# Side-chain replacements in a minibinder against a bacterial YraN family protein

The target is a bacterial YraN family protein.

Target sequence: MNSSKKVKKSFFKQIQGLNSLIFGKNSEDLALKWLEKNRFKIINRNYSCRFGELDIIAIKEDILHFIEVKASINYESEYRLDNKKMQKIIKTIQVFLQKNDDYANYAYCIDLISINNNKINFIENIYI

Starting binder sequence: MSEEILLKAIRELGVMDMLQKQGLRAVRRKLEKGRSREEVAEQLAEVARLRGRDPEEFFREVRQ

Co-folded model of the target and the binder:
């Protein structure tokens, strides 16, 4: 029955008129679905410590991915080299690795998912 | 594109020694797992763009 898909889609359209906070939650759900479809194994979401936050932690091909999710048209200007944000992410990653010995020797990277009009752009390794 | 060129591109894009080392490890693992060099090059082109670099010009410099 196709009515549940229409109701779900119509529901999201109705809340698009709400503030950016609600839009941000829908973007994270879209990112999680995309990652799972692309064979990422989700390890954690909304991980936080007193130093900062990590949106999504996932594994694919024995690589640990720390993924930031942004719903923005101009993600390039938001993700230019920002030492403050990078430092917070690094400290939070270090806490996660310290508490999760199983991942201590994994290669890892920090990725960006940018969502514009429900279209996902996945950029790996943005802080090489 | 050769692996040597990709590794040089990573070094030229690098921001900090620790993050550059992690990025290099991640790319080598991706190649070991069968990701094509062309896919990696496309990924690095997007990173160059995020850092205000024209990807065509960037890779021309790297290939030299």
């Amino acid at each position: 029955m196709n009515s549940s898909k229409k109701v779900k889609k119509s529901f999201f359209k109705q809340i698009q008129g709400l503030n950016s906070l609600i839009f941000g939650k829908n973007s994270e759900d879209l990112a999680l679905k995309w990652l799972e479809k692309n064979r990422f194994k989700i390890i954690n979401r909304n991980y936080s410590c007193r130093f900062g936050e990590l949106d999504i932690i996932a594994i694919k091909e024995d690589i640990l991915h720390f993924i930031e999710v942004k719903a923005s048209i101009n993600y390039e200007s938001e993700y230019r080299l920002d030492n403050k944000k990078m430092q917070k992410i690094i400290k939070t990653i270090q806490v996660f690795l310290q508490k999760n010995d199983d991942y201590a020797n994994y290669a890892y990277c920090i990725d960006l998912i940018s969502i514009n009009n429900n279209k996902i752009n996945f950029i790996e390794n943005i802080y090489i | 594109m050769s692996e040597e060129i990709l590794l040089k591109a990573i070094r030229e894009l690098g921001v900090m020694d620790m993050l550059q080392k992690q990025g290099l490890r991640a790319v080598r693992r991706k190649l070991e797992k069968g990701r094509s060099r062309e896919e990696v090059a496309e990924q690095l082109a997007e990173v160059a763009r995020l850092r205000g670099r024209d990807p065509e010009e960037f890779f021309r410099e790297v290939r030299q």

Every structure and binding outcome described here is computed rather than measured.

## 1. Position 18

Note on glutamate in place of binder Met18: predicted binding goes up. The methionine, in the second helix, rests against target Ile90, whereas glutamate hydrogen-bonds to target Tyr108, suggesting that a polar partner suits this spot. Binder Leu13 and Leu50 also gain packing. This candidate becomes the parent sequence.

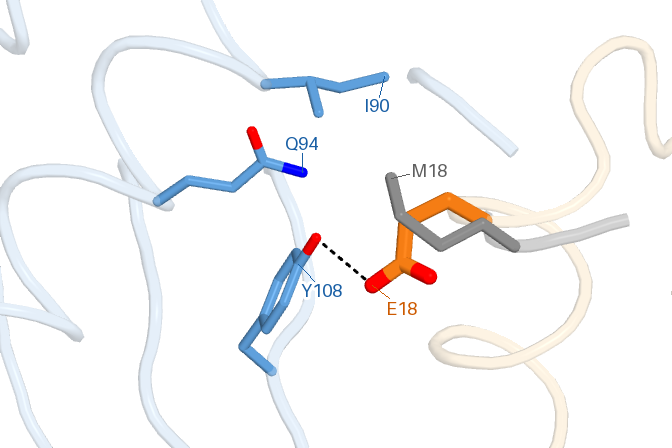
Glutamate (orange) in place of Met18 (gray), with target Ile90, Gln94 and Tyr108 (blue). Only one of the repeated predictions is pictured each time, with dashes for its possible hydrogen bonds; only those that persist from model to model count as bonds in the text.

## 2. Position 43

With alanine in place of binder Gln43, predicted binding weakens sharply, and the candidate cannot be placed reliably on the target. The glutamine, in the third helix, only grazes target Glu124, so its contacts do not explain so large a loss. The parent sequence stands.

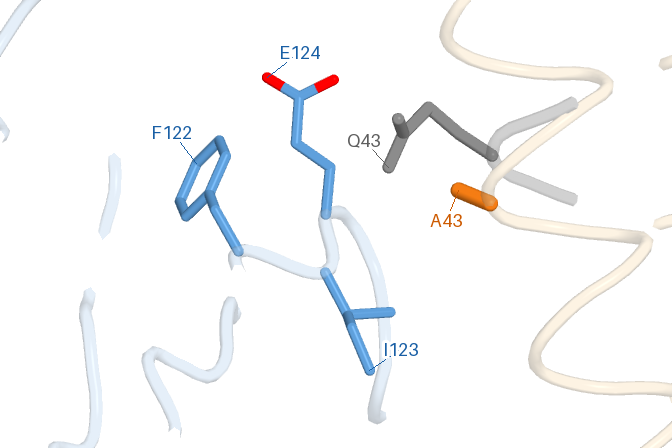
Alanine in place of Gln43, overlaid on the parent's pose, with target Phe122, Ile123 and Glu124.

## 3. Positions 25, 33 and 51

When valine in place of Arg25, isoleucine in place of Lys33 and lysine in place of Arg51 enter the parent sequence, predicted binding declines steeply. Position 25 loses hydrogen bonds to the backbone of target Asn105 and Tyr106, position 33 its salt bridge to target Asp62, and position 51 its bond to the backbone of target Ile126. These polar links to target loops probably matter, though their shares cannot be separated. None of the replacements is kept.

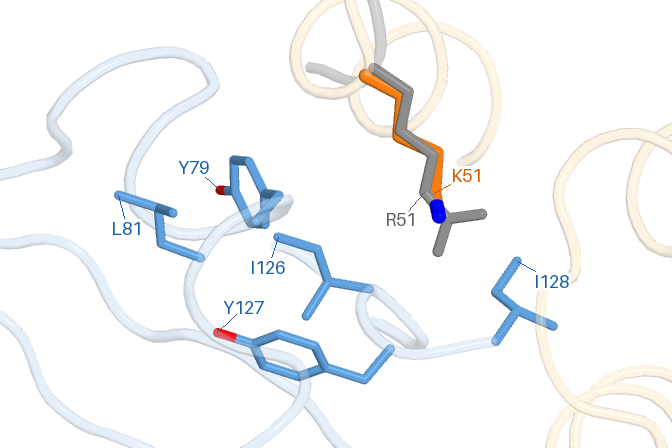
Lysine in place of Arg51, near target Leu81 and Ile126.

## 4. Positions 15 and 22

The candidate with methionine in place of Val15 and phenylalanine in place of Gln22 is expected to lose much affinity. In the binder's first loop, Met15 keeps the backbone bond to target Ile128 but loses target Met86. Phenylalanine still lies against target Tyr108 but cannot hydrogen-bond to its backbone, and binder Glu18 loses its bond to that tyrosine too. Either replacement could be responsible, and both are dropped.

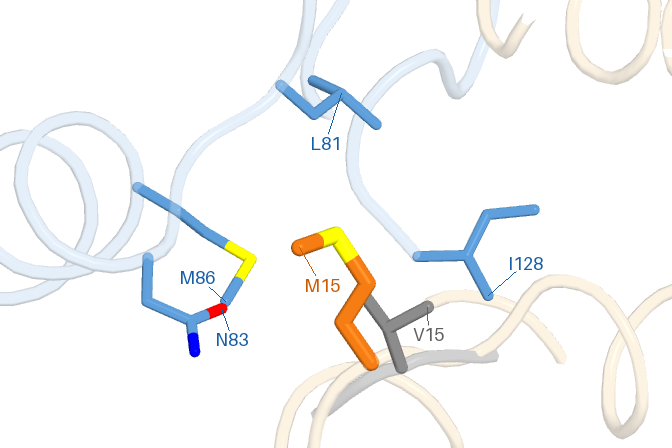
Methionine in place of Val15, near target Leu81, Met86 and Ile128.

## 5. Position 25

Tyrosine in place of Arg25 in the binder, compared with the parent sequence, produces far looser predicted binding, with no dependable bound arrangement. From the second helix, arginine bonds to the backbone of target Asn105 and Tyr106. A rigid ring with one hydroxyl probably cannot substitute for this flexible hydrogen-bond donor. Arginine stays.

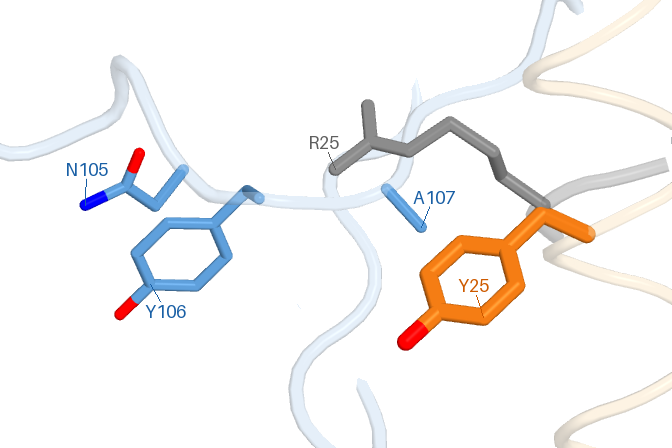
Tyrosine in place of Arg25, with target Asn105, Tyr106 and Ala107.

## 6. Positions 19 and 22

The predicted outcome of phenylalanine in place of binder Leu19 and methionine in place of Gln22 is a large loss. Phenylalanine meets the same hydrophobic patch as leucine, around target Met86 and Ile90. Methionine adds packing on target Cys109 and Ile110 but forfeits the bond to the Tyr108 backbone, while binder Glu18 and Arg25 also lose hydrogen bonding. Extra packing apparently fails to compensate, although the bulkier ring may contribute to the loss. Neither is retained.

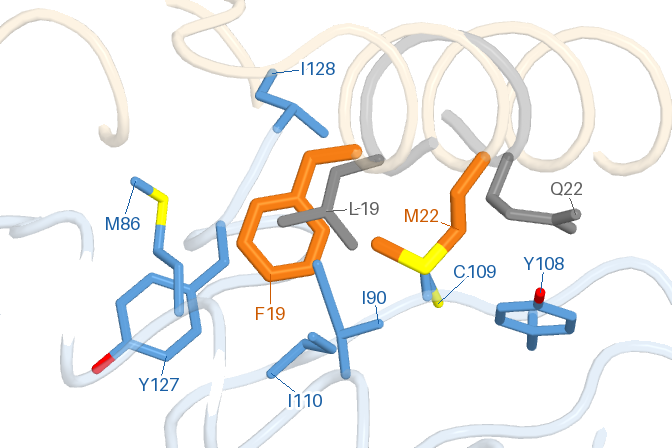
Phenylalanine in place of Leu19 and methionine in place of Gln22, near target Met86, Ile90 and Tyr108.

## 7. Positions 30 and 51

Note on leucine in place of binder Lys30 and glutamine in place of Arg51: predicted binding goes down. Leucine touches target Glu61 and Ile63 but has no charge to pair with target Glu124. Glutamine preserves the bond to the backbone of target Ile126 but loses target Leu81. The missing salt bridge is one plausible cause, and the parent sequence is unchanged.

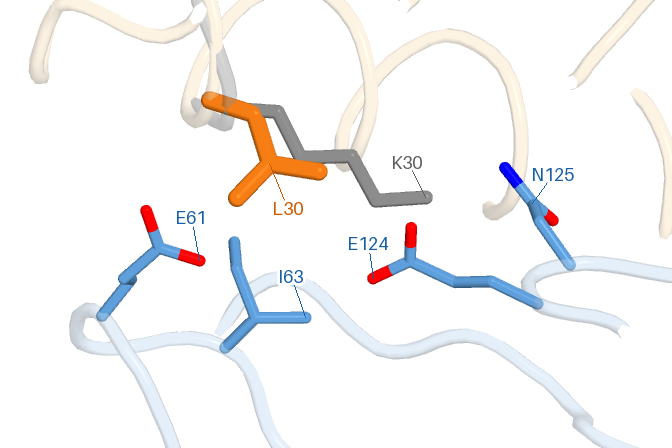
Leucine in place of Lys30, near target Glu61, Ile63 and Glu124.

## 8. Position 20

With tryptophan in place of binder Gln20, predicted binding holds about steady. Both side chains merely brush target Ile128 from the second helix, so the large ring seems to find little to bury against. Some contacts elsewhere come and go, and the replacement is not carried forward.

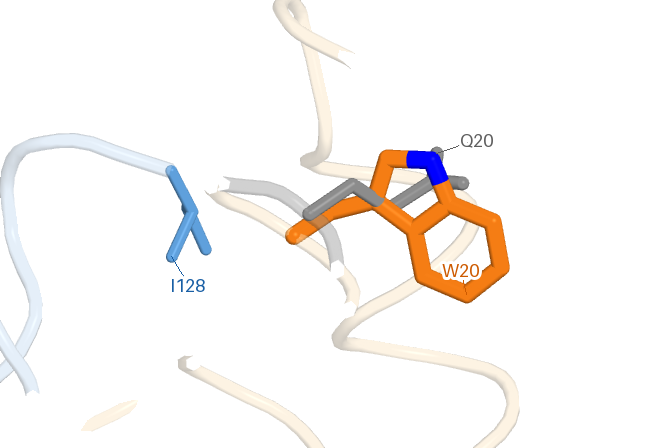
Tryptophan in place of Gln20, with target Ile128.

## 9. Positions 16, 20 and 50

When serine in place of Met16, glutamate in place of Gln20 and phenylalanine in place of Leu50 enter the parent sequence, predicted binding improves. Serine gives up target Met86 and Ile90, and glutamate remains peripheral. In the third helix, phenylalanine keeps target Tyr75, Tyr79 and Ile123 and trades Glu76 for Leu112 and Ile126. Fuller coverage of this hydrophobic surface may explain the gain, though it is not tested alone. All three pass into the new parent sequence.

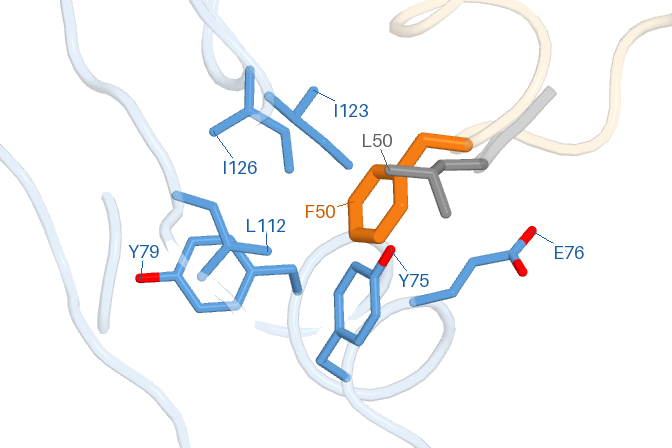
Phenylalanine in place of Leu50, among target Tyr75, Tyr79, Leu112, Ile123 and Ile126.

## 10. Positions 14 and 16

The candidate with alanine in place of Gly14 and methionine in place of Ser16 is expected to gain affinity. The restored methionine again reaches target Ile90. Alanine, like glycine, scarcely meets target Ile128, but it may stiffen the binder loop. Although binder Val15 loses its backbone bond to target Ile128, this candidate becomes the parent sequence.

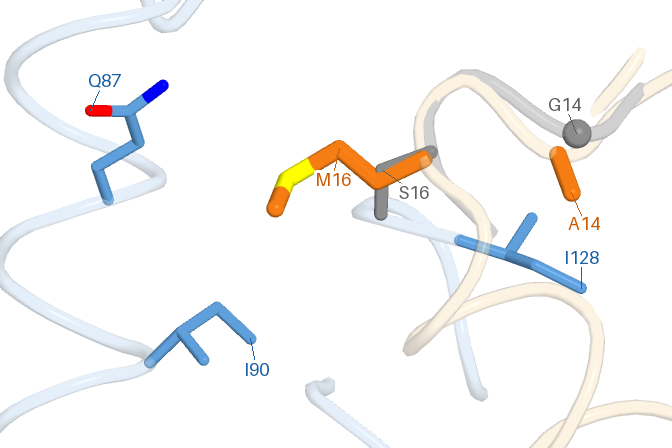
Methionine in place of Ser16 and alanine in place of Gly14, with target Gln87, Ile90 and Ile128.

## 11. Position 46

Arginine in place of Glu46 in the binder produces predicted binding roughly equivalent to that of the parent sequence. The glutamate, in the third helix, skims target Asn121 and Ile123, whereas arginine hydrogen-bonds to target Asn121 and the Phe122 backbone. These bonds may only repay the cost of displacing water. Glutamate stays.

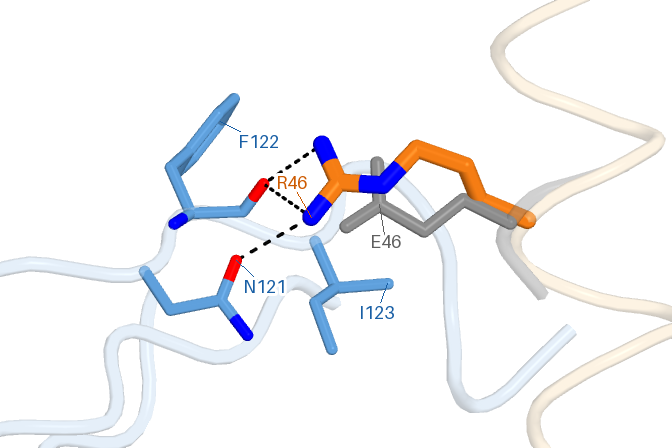
Arginine in place of Glu46, with target Asn121, Phe122 and Ile123.

## 12. Positions 19, 29 and 33

The predicted outcome of lysine in place of binder Leu19, glutamate in place of Arg29 and asparagine in place of Lys33 is a severe loss. No reliable complex emerges, so only the old contacts offer clues. Lysine would bring charge to hydrophobic target Met86, Ile90 and Ile128. Glutamate would replace a contact with target Ile63, next to an acidic loop, and asparagine cannot form the salt bridge to target Asp62. The candidate is set aside.

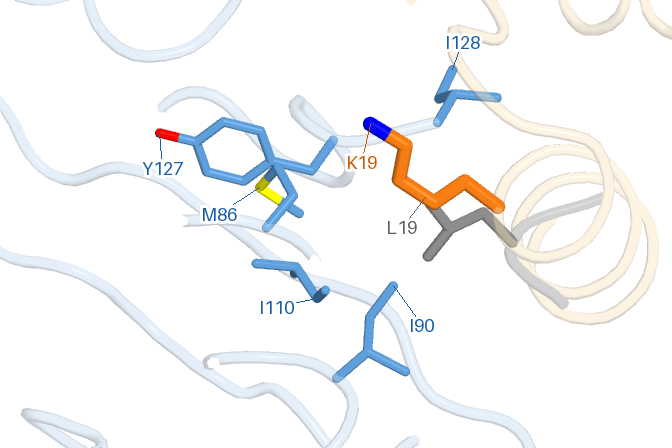
Lysine in place of Leu19, with target Met86, Ile90 and Ile128.

## 13. Positions 35, 50 and 51

Note on tyrosine in place of binder Arg35, leucine in place of Phe50 and glutamine in place of Arg51: predicted binding goes down. Loop position 35 loses salt bridges to target Glu61 and Glu124, and position 51 loses bonds to the backbone of target Ile126 and Ile128. Leucine keeps phenylalanine's partners and adds others, so the lost polar links are plausible, unproven causes. The parent sequence stands.

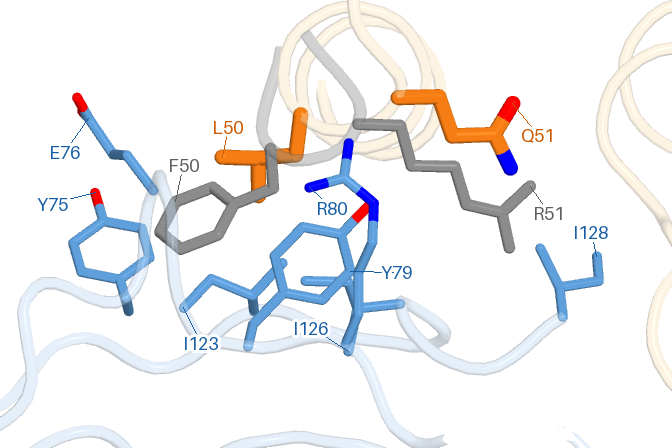
Leucine in place of Phe50 and glutamine in place of Arg51, near target Tyr79, Ile123, Ile126 and Ile128.

## 14. Positions 10 and 30

With alanine in place of binder Ile10 and leucine in place of Lys30, predicted binding weakens greatly. In the first helix, alanine hardly reaches target Ile128, against which isoleucine nestles. Leucine again removes the salt bridge to target Glu124, and binder Glu18 and Leu19 also lose contacts. Lost packing and lost charge pairing may both count, and neither replacement is kept.

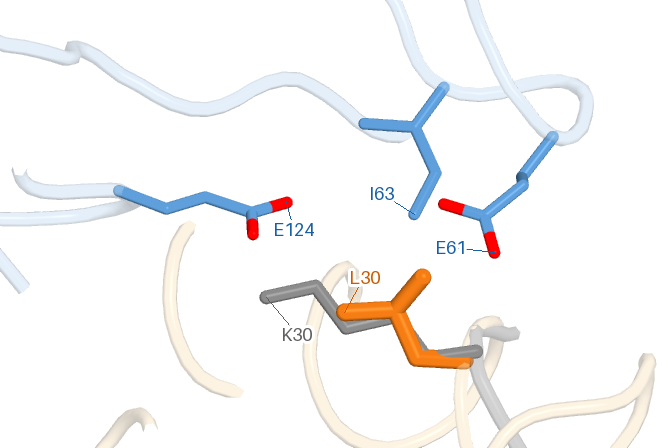
Leucine in place of Lys30, with the parent overlaid on the new pose, beside target Glu61, Ile63 and Glu124.

## 15. Positions 19 and 50

When phenylalanine in place of Leu19 and glutamine in place of Phe50 enter the parent sequence, predicted binding declines drastically, and the binder's placement becomes uncertain. The ring may crowd leucine's site at target Met86 and Ile90, while a polar amide seems poorly suited to target Tyr79, Ile123 and Ile126. Both are discarded.

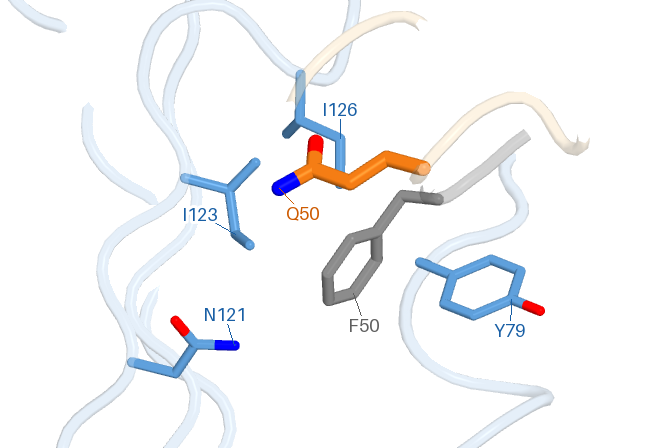
Glutamine in place of Phe50, overlaid on the parent's pose, near target Tyr79, Ile123 and Ile126.

## 16. Positions 15 and 43

The candidate with tyrosine in place of Val15 and histidine in place of Gln43 is expected to lose affinity. Valine only grazes target Ile128, and tyrosine skims a wider area, including target Leu81 and Met86, without settling against it. Histidine exchanges packing on target Glu124 for a hydrogen bond. These contacts do not clearly explain the loss, and the candidate is not adopted.

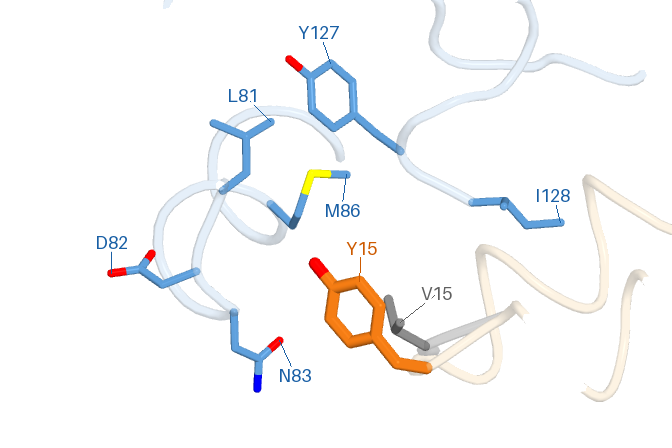
Tyrosine in place of Val15, near target Leu81, Met86 and Ile128.

## What the predictions favor

The best design overall is candidate 10: MSEEILLKAIRELAVMDELEKQGLRAVRRKLEKGRSREEVAEQLAEVARFRGRDPEEFFREVRQ

It is predicted to bind far better than the start, and carries alanine in place of Gly14, glutamate in place of both Met18 and Gln20, and phenylalanine in place of Leu50.

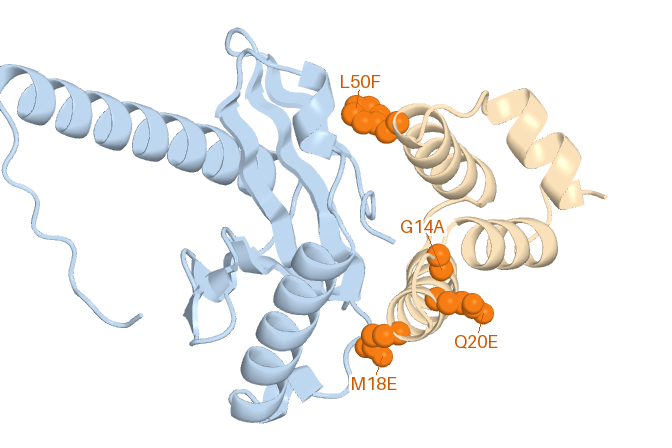
The final complex, with the target pale blue, the binder pale orange and side chains that differ from the start as orange spheres.

The predictions favor hydrophobic side chains on the target's nonpolar surfaces. Binder Ile10, Met16 and Leu19 together cover target Met86, Ile90 and Ile128, while binder Val47 and Phe50 cover target Tyr79, Ile123 and Ile126.

Around these patches, they favor long polar side chains that reach target loops. Binder Glu18, the only replacement to improve predicted binding on its own, joins Gln22 in hydrogen-bonding to target Tyr108. Binder Arg25 and Arg51 bond to the target backbone, and binder Lys30, Lys33 and Arg35 supply positive charge for target Glu61, Asp62 and Glu124.

Binder positions 20 and 46 appear tolerant. The predictions most directly disfavor tyrosine at 25 and alanine at 43, where glutamine is preferred. Combined replacements also argue, less certainly, against shrinking Ile10, enlarging Val15, putting charge or a ring at 19, making 22 nonpolar or 50 polar, and removing the binder's salt bridges to the acidic target loops.